# Exploring a minibinder for ectoine hydroxylase

The target is ectoine hydroxylase.

Target sequence: MGIAEYENKDNSLNVTDDAKRHFDEDGCIINRCFDFRGLLSDSELQKVHRTVENPELVKHQYGRPDKKGKEPKLVLWQHPGNDVTGMVARSRKVAETCQELLGGEVYHYHTKLITKEPYIGGTFEWHQDYGYWYKYGCLFPDMMTVFVALDDCNKENGCLQVLKGSHKCGRIDHLIVAEQTGADVERVQEIEKVCDLIHVELKAGDALFFHCNVLHTSSDNTSGNQRRALVIAYNRASNDPGPHEKHPGYTPLHTVENSAIASCENFSDFSGKDFWAKQPQA

Starting binder sequence: MSLEDYLFENGDHVLVADIRMHFFGESGVKLDKKQKKEQKELKKMFEELDERGVENISPEELEAFIKKAKKFFKPVKKKLYLERPDLFSE

Modelled complex:
């Protein structure tokens, strides 16, 4: 049995009681269109592509080699900004969905652009996002992530794998093994006996919404096709960590209408994002 | 062409990011006395090569810099991976 799927009707996501129930039970839901439209329309997707391909954004790219030396690439920013990607993160169909699923006001925690390049895009170890975030003053697992596929995601190019319902295990220990930190793999193996492993295959423009305690991983990219995603994290406003040396606290999200994605003409001014891998001042 | 631009255009974005973050920026990683000395020396070496331009750098000089830089970054980055796994996860 797969992950519950919901359609984007009229360029909006209508969060039903059924969608909330599946999110509570399974820890995740997918927004995809059975008639060839996902969370992002083709025109919205093209605008996102143009934006994330801008060298001024790509210059902030960093990485971490996996055990085989294959290195997925990441760009991280703390605030949505006012470019096309910021409109995605502020849009009602993304932000209000998270608000409904978490049960109250949310704010943008951070966004990552994650790229698995052809043949050389590496793995991400088993983890829960809250396995890391709880250390930064977020007292409750009132957080979630939206994985927006910018390219088709499949087994060959390293799609996400989730353990359906694993958020109900609560936060498990994350361990340092050699040079890596991730979930206790012996515990993950036991959880796999009772939670179904799902390969989250998505078409470009689809999105997975998942709770911060869902156990997930992804394999390397063994194909000639890149796999890019916008990975957008949200926290409840009531779960504000306050001032914290490792992550900013609450900032009002200022949501926008879904039409703002398609109408945005800002592909290049990223001044509002606060990139983690900053260029030094001249 | 500057060395930074050359490295970026030839696809070594991670090395460029490491140079920006650890030579010129704020990585948040505490360096010991030996690492601070190595950082200062490598930063000077980078600045000299970058100003001279790739067309005036021998392949041997370029390879030597890259090897030294990656050797320096490896232990510094390992500490960052352990302290901030959240930055490097999906």
């Amino acid at each position: 049995m797969g992950i519950a799927e919901y359609e984007n009707k009229d360029n909006s996501l209508n969060v039903t009681d059924d969608a909330k129930r599946h999110f509570d039970e399974d820890g995740c839901i997918i927004n995809r269109c059975f008639d060839f439209r996902g969370l992002l329309s083709d025109s919205e997707l093209q605008k996102v592509h143009r934006t994330v391909e801008n060298p001024e954004l790509v210059k902030h790219q960093y990485g971490r080699p996996d055990k085989k030396g294959k290195e997925p690439k990441l760009v991280l920013w703390q605030h949505p900004g006012n470019d096309v990607t910021g409109m995605v993160a502020r849009s009602r169909k993304v932000a209000e969905t998270c608000q409904e699923l978490l049960g109250g006001e949310v704010y943008h925690y951070h966004t990552k652009l994650i790229t698995k390049e052809p043949y050389i895009g590496g793995t991400f170890e088993w983890h829960q996002d809250y396995g890391y975030w709880y250390k930064y003053g977020c007292l409750f697992p009132d957080m979630m992530t939206v994985f927006v596929a910018l390219d088709d995601c499949n087994k060959e190019n390293g799609c996400l794998q989730v353990l359906k319902g694993s958020h109900k295990c609560g936060r498990i220990d994350h361990l340092i093994v050699a040079e890596q930190t991730g979930a206790d793999v012996e515990r993950v193996q036991e959880i796999e006996k009772v939670c179904d492993l799902i390969h989250v295959e998505l078409k470009a423009g689809d999105a997975l919404f998942f709770h911060c305690n869902v156990l997930h991983t992804s394999s390397d990219n063994t194909s000639g096709n890149q796999r890019r995603a916008l990975v957008i994290a949200y926290n409840r406003a009531s779960n504000d960590p306050g001032p914290h040396e490792k992550h900013p606290g609450y900032t009002p999200l200022h949501t926008v209408e879904n039409s703002a994605i398609a109408s945005c003409e800002n592909f290049s001014d990223f001044s509002g994002k606060d990139f983690w891998a900053k260029q030094p001042q001249a | 062409m500057s060395l930074e631009d050359y490295l970026f255009e030839n696809g070594d974005h991670v090395l460029v990011a490491d140079i920006r973050m650890h030579f010129f920026g704020e990585s948040g990683v505490k360096l010991d006395k030996k690492q601070k000395k190595e950082q200062k020396e490598l930063k000077k070496m980078f600045e000299e090569l970058d100003e001279r331009g790739v067309e005036n750098i021998s392949p041997e000089e370029l390879e030597a810099f890259i090897k030294k830089a990656k050797k320096f970054f490896k232990p510094v980055k390992k500490k960052l991976y352990l302290e901030r796994p959240d930055l490097f996860s999906e």

All structures and effects on binding here are a prediction model's presumably reasonable guesses, not measurements.

## Val14 to Tyr, Ile19 to Val

What do these two replacements in the binder's second helix do? Predicted binding is stronger. Val14 only rests against the target's Lys73, whereas tyrosine keeps that contact and adds a hydrogen bond. Position 19 has no steady partner before or after, so Tyr14 is the likelier contributor, though it is not tested alone. This mutant becomes the template, the best design so far and the basis for further replacements.

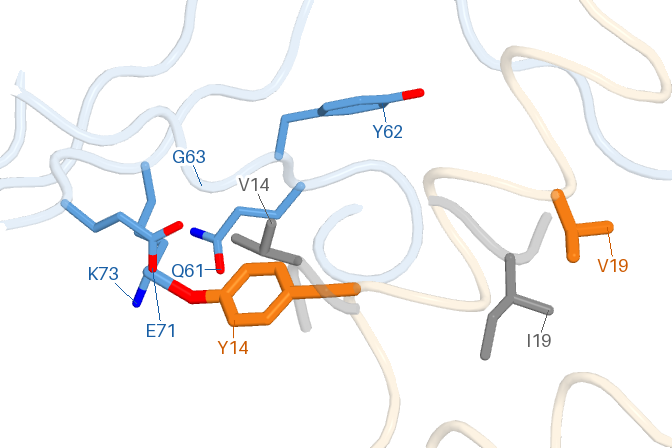
Val14 to Tyr and Ile19 to Val, with old side chains gray, new ones orange and target residues, including Glu71 and Lys73, blue. Only one of the repeated predictions is pictured each time, with dashes for its possible hydrogen bonds; a bond that most other predictions lack is treated as absent in the text.

## Phe8 to Leu, Tyr81 to Phe, Arg84 to Gln

How does the template respond to three smaller side chains? The modelled interaction gets much weaker, and the binder shifts. In the first helix, Leu8 retains the target's Lys59 but loses Val58. In the fourth, Phe81 lacks the hydrogen bond to the target's Gly63 backbone. In the tail loop, Gln84 gives up arginine's hydrogen bonds to the target's Tyr136 and Lys246 backbone. Any of these losses could matter.

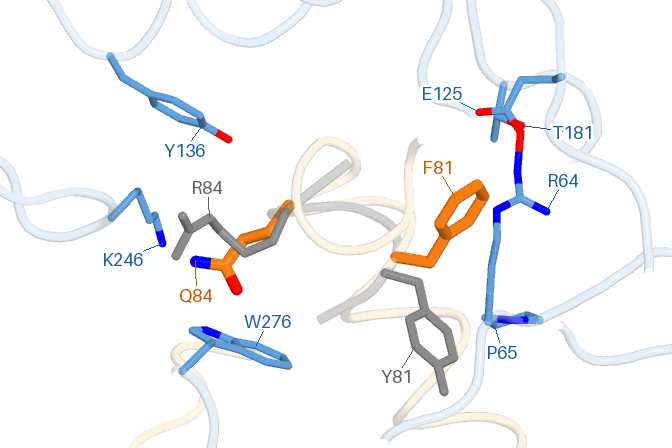
Tyr81 to Phe and Arg84 to Gln, with target residues Arg64, Tyr136 and Lys246.

## Phe8 to Asn, Arg20 to Lys

What if position 8 turns polar while position 20, in the second helix, keeps its charge? The predicted effect is negative. Asn8 leaves the target's Val58 and Lys59, where the phenyl ring lay. Lys20 bonds to the target's Lys59 backbone but loses the hydrogen bonds to His60 and the Lys278 backbone, suggesting that charge alone cannot stand in for arginine.

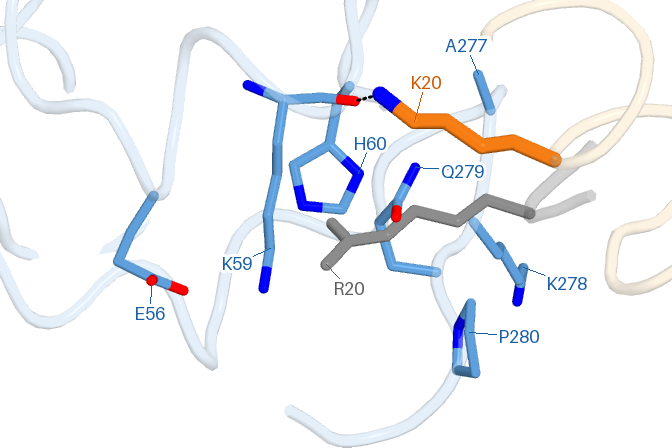
Arg20 to Lys, with the target's Lys59, His60 and Lys278.

## Leu80 to Ile, Asp86 to Glu

Do conservative replacements in the fourth helix and tail make a difference? They are strongly disfavored by the calculation. Position 80 moves from the target's Tyr62 to Trp276. Glu86 preserves the hydrogen bonds to the target's Lys112 and Tyr136 and also touches Tyr132. Farther away, binder residues Tyr14 and Arg20 lose hydrogen bonds, but the local contacts do not explain so large a drop.

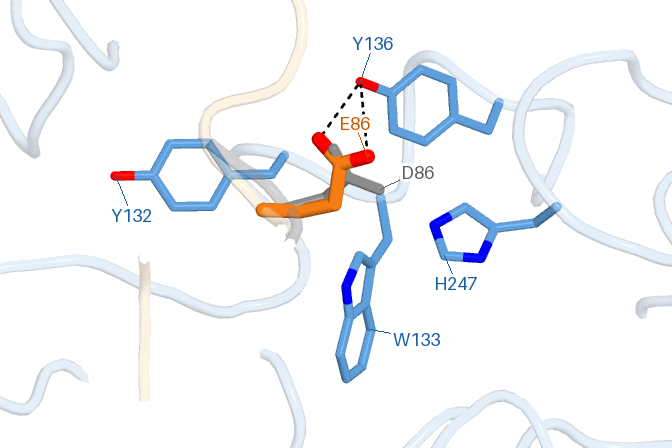
Asp86 to Glu beside the target's Tyr132, Trp133 and Tyr136.

## Phe8 to Asn, Phe24 to Asn, Arg84 to Lys

What happens when two rings become amides and the tail takes a lysine? Predicted binding is far weaker, with a shifted pose. Asn8 again has no steady contact, and Asn24, in the second helix, keeps the target's Pro280 but loses Lys278. Lys84 merely grazes the target's Tyr136, perhaps because an amine cannot span the partners that arginine's broad tip reaches.

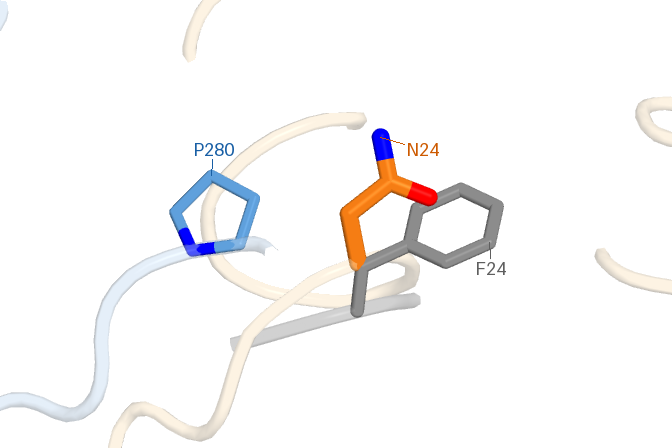
Phe24 to Asn near the target's Pro280, with the old binder overlaid on the new pose.

## Arg20 to Tyr, Glu26 to Met, Arg84 to Met

How do uncharged side chains fare at these charged positions? The predicted effect is strongly negative. Tyr20 lies along the target's Lys278 to Pro280, abandoning Lys59 and His60. Met26, in a loop, touches the target's Lys278 as glutamate did. Met84 meets the target's Lys246 and Trp276 without hydrogen bonding. Losing the polar links of both arginines is a plausible cause.

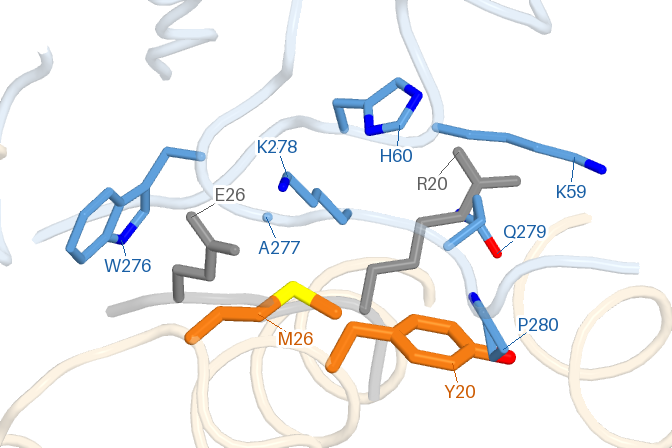
Arg20 to Tyr and Glu26 to Met, with the target's His60, Lys278 and Pro280.

## Met21 to Phe, Leu82 to Gln, Arg84 to Trp

What comes of adding two aromatics and a glutamine? The modelled interaction gets far weaker. In the second helix, Phe21 keeps the target's Trp276 but loses Tyr62 and Ala277, which flexible methionine also reached. In the fourth, position 82 trades the target's Glu179 for Ile176. Trp84 leans on the target's Tyr136 and Lys246, but its bulk may be a poor substitute for arginine's hydrogen bonds.

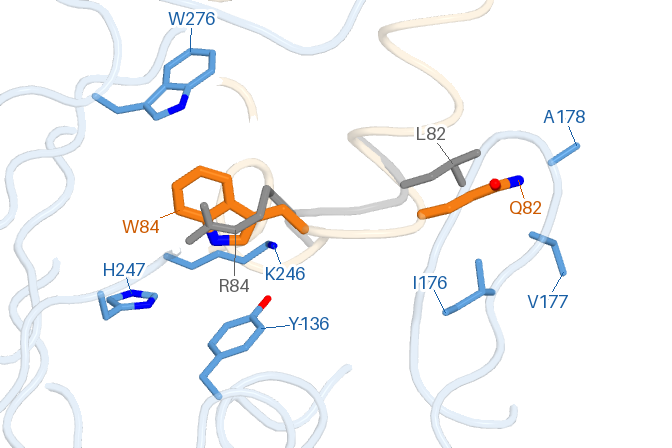
Arg84 to Trp and Leu82 to Gln among the target's Tyr136, Ile176 and Lys246.

## Gly25 to Val, Glu26 to Arg, Glu90 to Met

What if the loop after the second helix changes along with the last residue? Predicted binding is weaker. Val25 has no steady partner, while Arg26 forms a salt bridge with the target's Asp274 but sits near positive Lys278. Met90 occupies the target pocket lined by Ile114, Phe124, Phe147 and Leu160, yet loses the salt bridge to Arg227 and hydrogen bonds to His216 and Ser218. Despite its greasy walls, this pocket seems to prefer an acid.

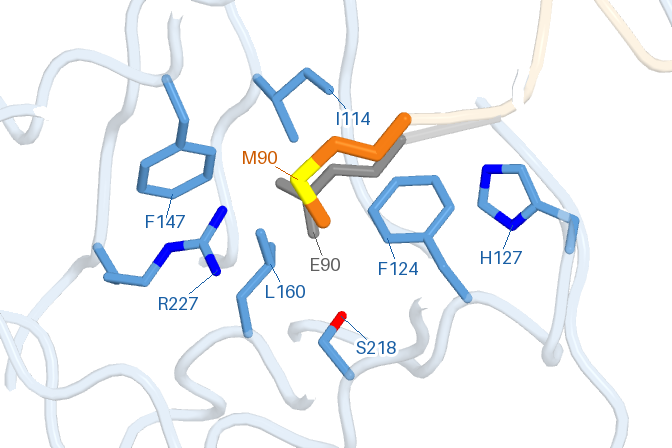
Glu90 to Met, with the target's Phe124, Ser218 and Arg227.

## Arg20 to Gln, Phe24 to Trp

How does the second helix do with less charge and a larger ring? The calculation disfavors this mutant. Gln20 no longer reaches the target's Lys59 or His60, and Trp24, despite its size, keeps Pro280 but loses Lys278. Glutamine may be too short to bridge the target segments that arginine connects.

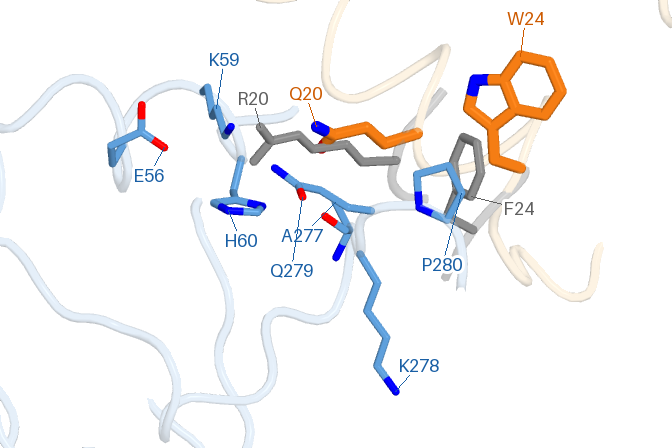
Arg20 to Gln and Phe24 to Trp, with the target's Lys59, His60 and Pro280.

## Glu83 to Asn, Ser89 to Gln

What do amides do at the end of the fourth helix and in the tail? Predicted binding is much weaker. Position 83 only skims the target in either form. Gln89 retains its backbone hydrogen bond to the target's Lys112, but its side chain bonds to Tyr132 instead of that lysine. Small serine may fit this spot better, although binder residues Tyr14 and Arg20 also change hydrogen-bond partners.

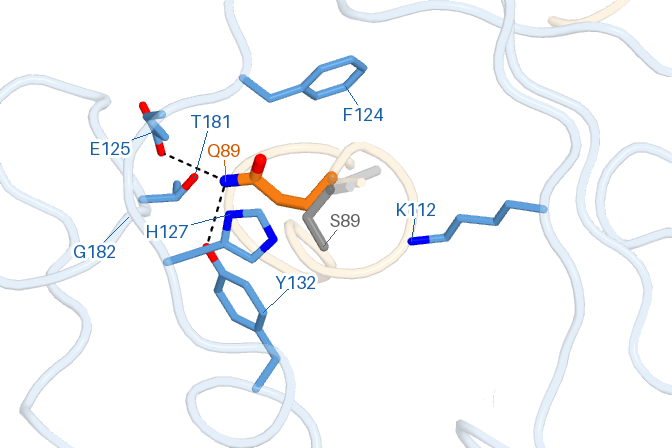
Ser89 to Gln beside the target's Lys112, His127 and Tyr132.

## Arg84 to Lys, Phe88 to Ile, Ser89 to Thr

Where do three replacements within the tail lead? The predicted effect is negative, and the binder adopts a different pose. Lys84 loses arginine's hydrogen bonds, Ile88 leaves the target's Tyr62 and Arg64, and Thr89 lacks serine's side-chain bond to the target's Lys112. With the whole binder repositioned, cause and consequence are hard to separate.

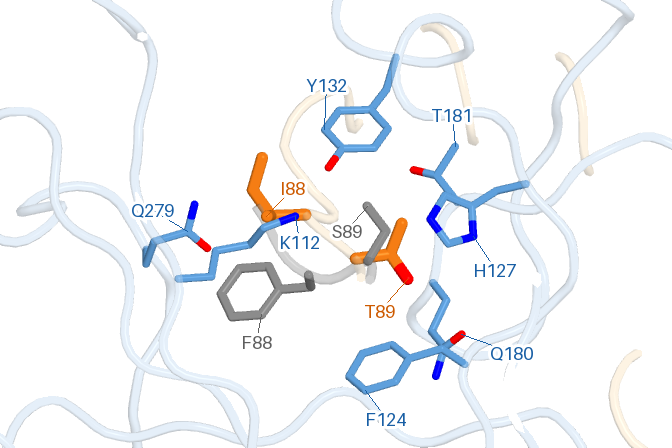
Phe88 to Ile and Ser89 to Thr, with the target's Lys112, His127 and Tyr132.

## Ala17 to Ser, Glu83 to Asp

What about an added hydroxyl in the second helix and a shorter acid in the fourth? The modelled interaction gets weaker. Ser17 touches the target's Tyr62 as alanine did, and Asp83 even gains a salt bridge with the target's Lys246. These local contacts leave the decline unexplained.

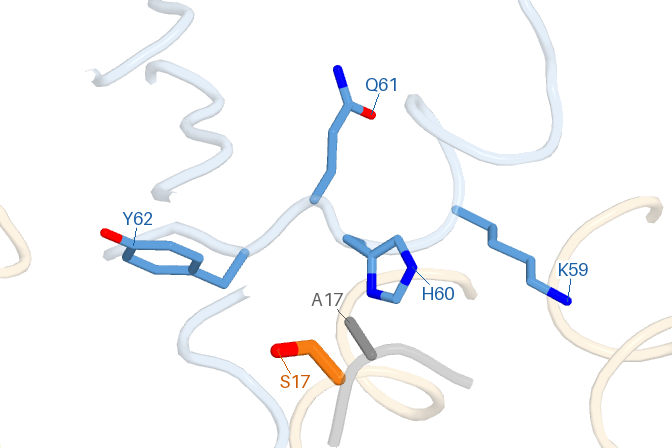
Ala17 to Ser, with target residues Lys59 through Tyr62.

## Ala17 to Thr, Glu26 to Gln, Leu87 to Val

How do two beta-branched residues and a neutralized loop acid fare? Together they are disfavored by the calculation. All three keep their contacts, while Thr17 adds a hydrogen bond to the target's Gln61 backbone and the Val87 backbone bonds to the target's Tyr62. Losses elsewhere may outweigh these gains: binder residues Tyr14 and Arg20 no longer hydrogen bond to the target's Lys73 and His60, respectively.

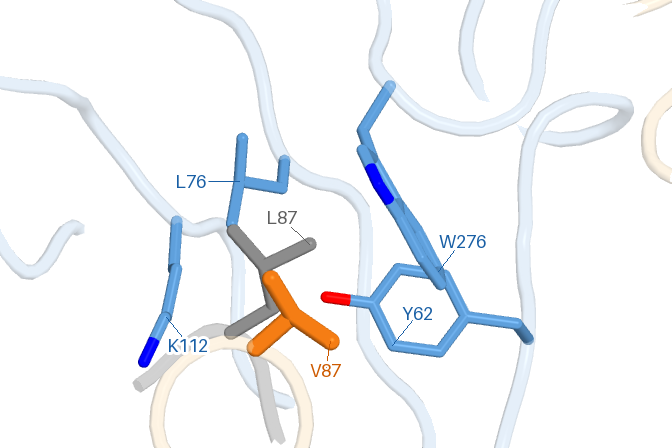
Leu87 to Val among the target's Tyr62, Leu76 and Trp276.

## Glu26 to Trp, Asp86 to Glu, Glu90 to His

What follows from replacing three loop acids? Predicted binding is weaker. Trp26 gains backbone hydrogen bonds with the target's Ala277 and Lys278, and Glu86 keeps aspartate's partners. His90, however, loses the target's Arg227 and Ser218 along with much of the pocket lining, again suggesting that a carboxylate belongs there.

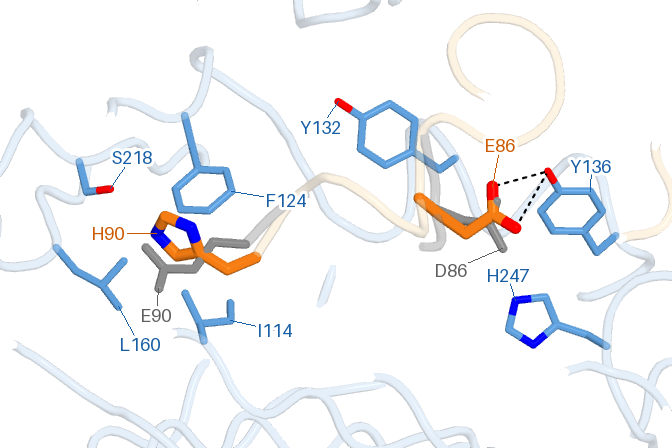
Glu90 to His and Asp86 to Glu, with the target's Ile114, Tyr136 and Ser218.

## Phe8 to Gln, Arg84 to Tyr

What if the first helix gives up a ring and the tail gains one? The predicted effect is negative. Gln8 loses the target's Val58, probably better matched by a large nonpolar side chain. Tyr84 hydrogen bonds to the target's Glu245 and still touches Tyr136 and Lys246, but lacks arginine's hydrogen bonds to them.

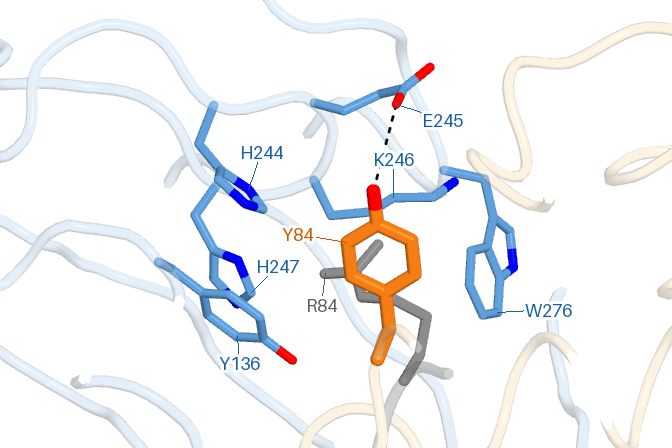
Arg84 to Tyr, with the target's Tyr136, Glu245 and Lys246.

## His13 to Lys, Asp18 to Glu, Asp32 to Thr

How do polar replacements in the second helix and the following loop play out? The modelled interaction gets stronger, and this mutant becomes the template. His13 and Asp18 only brushed the target, and none of the new residues has a steady contact in this model. Nearby, binder Tyr14 switches its hydrogen bond from the target's Lys73 to Glu117, and binder Val16 meets the target's Lys59. The benefit may be indirect, perhaps because lysine and glutamate suit a helix better than histidine and aspartate.

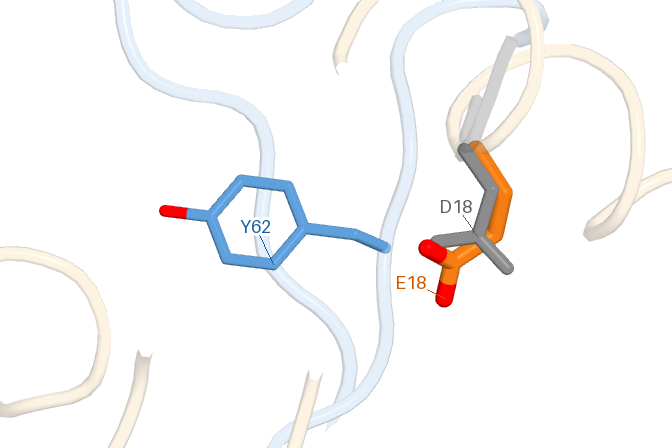
Asp18 to Glu near the target's Tyr62.

## Asp12 to Glu, Phe23 to Leu, Pro59 to Glu

What do replacements in a loop and the second and fourth helices do to the new template? Predicted binding is stronger, so all three are kept. None of these positions steadily touches the target before or after, and the contacts offer no explanation. An effect on the binder's own fold is possible.

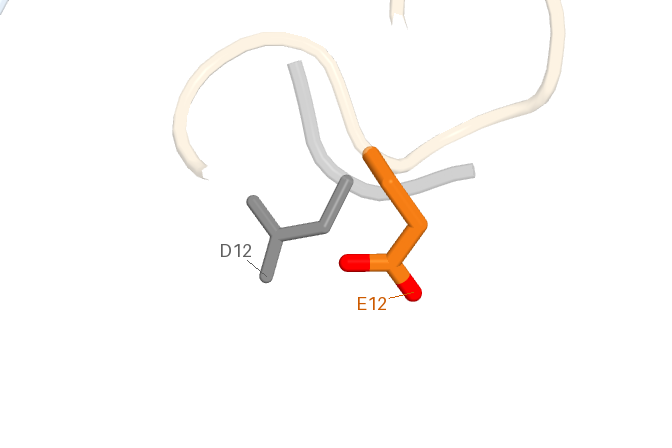
Asp12 to Glu, with no target residue close enough to draw.

## The resulting design

This last mutant is the best overall, with predicted binding far stronger than at the start. It carries Asp12 to Glu, His13 to Lys, Val14 to Tyr, Asp18 to Glu, Ile19 to Val, Phe23 to Leu, Asp32 to Thr and Pro59 to Glu.

Final binder sequence: MSLEDYLFENGEKYLVAEVRMHLFGESGVKLTKKQKKEQKELKKMFEELDERGVENISEEELEAFIKKAKKFFKPVKKKLYLERPDLFSE

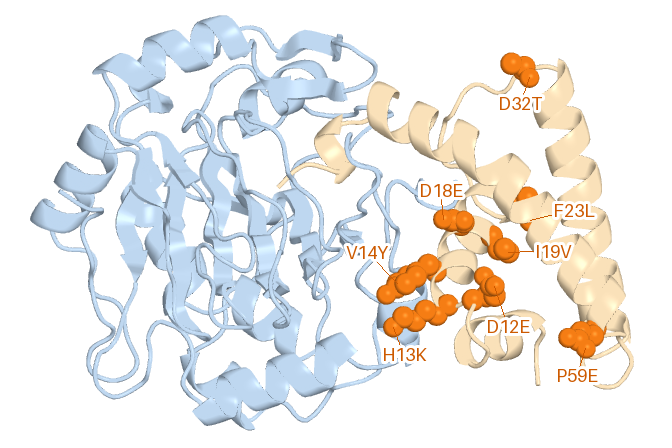
The final complex, with the target pale blue, the binder pale orange and side chains that differ from the start as orange spheres.

## What this target wants from a binder

Every mutant combines replacements, so preferences at single positions are inferences.

The predictions favor a tail with precise polar contacts. Binder position 90 suits glutamate, which reaches through a hydrophobic pocket to the target's Arg227 and Ser218. Position 84 suits arginine, whose hydrogen bonds to the target's Tyr136 and Lys246 backbone are reproduced by no alternative tried. Between them, the favored binders keep a short acid at 86, hydrophobic Leu87 and Phe88 against the target's Trp276, and little Ser89 bonded to the target's Lys112.

On the binder's helices, the predictions favor an aromatic Phe8 against the target's Val58 and Lys59, a hydrogen-bonding Tyr14 beside its Lys73, a long Arg20 reaching its His60, and small Ala17 and flexible Met21 against its Tyr62.

The calculation disfavors mutants that replace these anchors, even with close relatives such as lysine for arginine, and extra bulk or a new salt bridge need not compensate. It favors keeping the anchors while adjusting positions at the edge of the interface or away from it.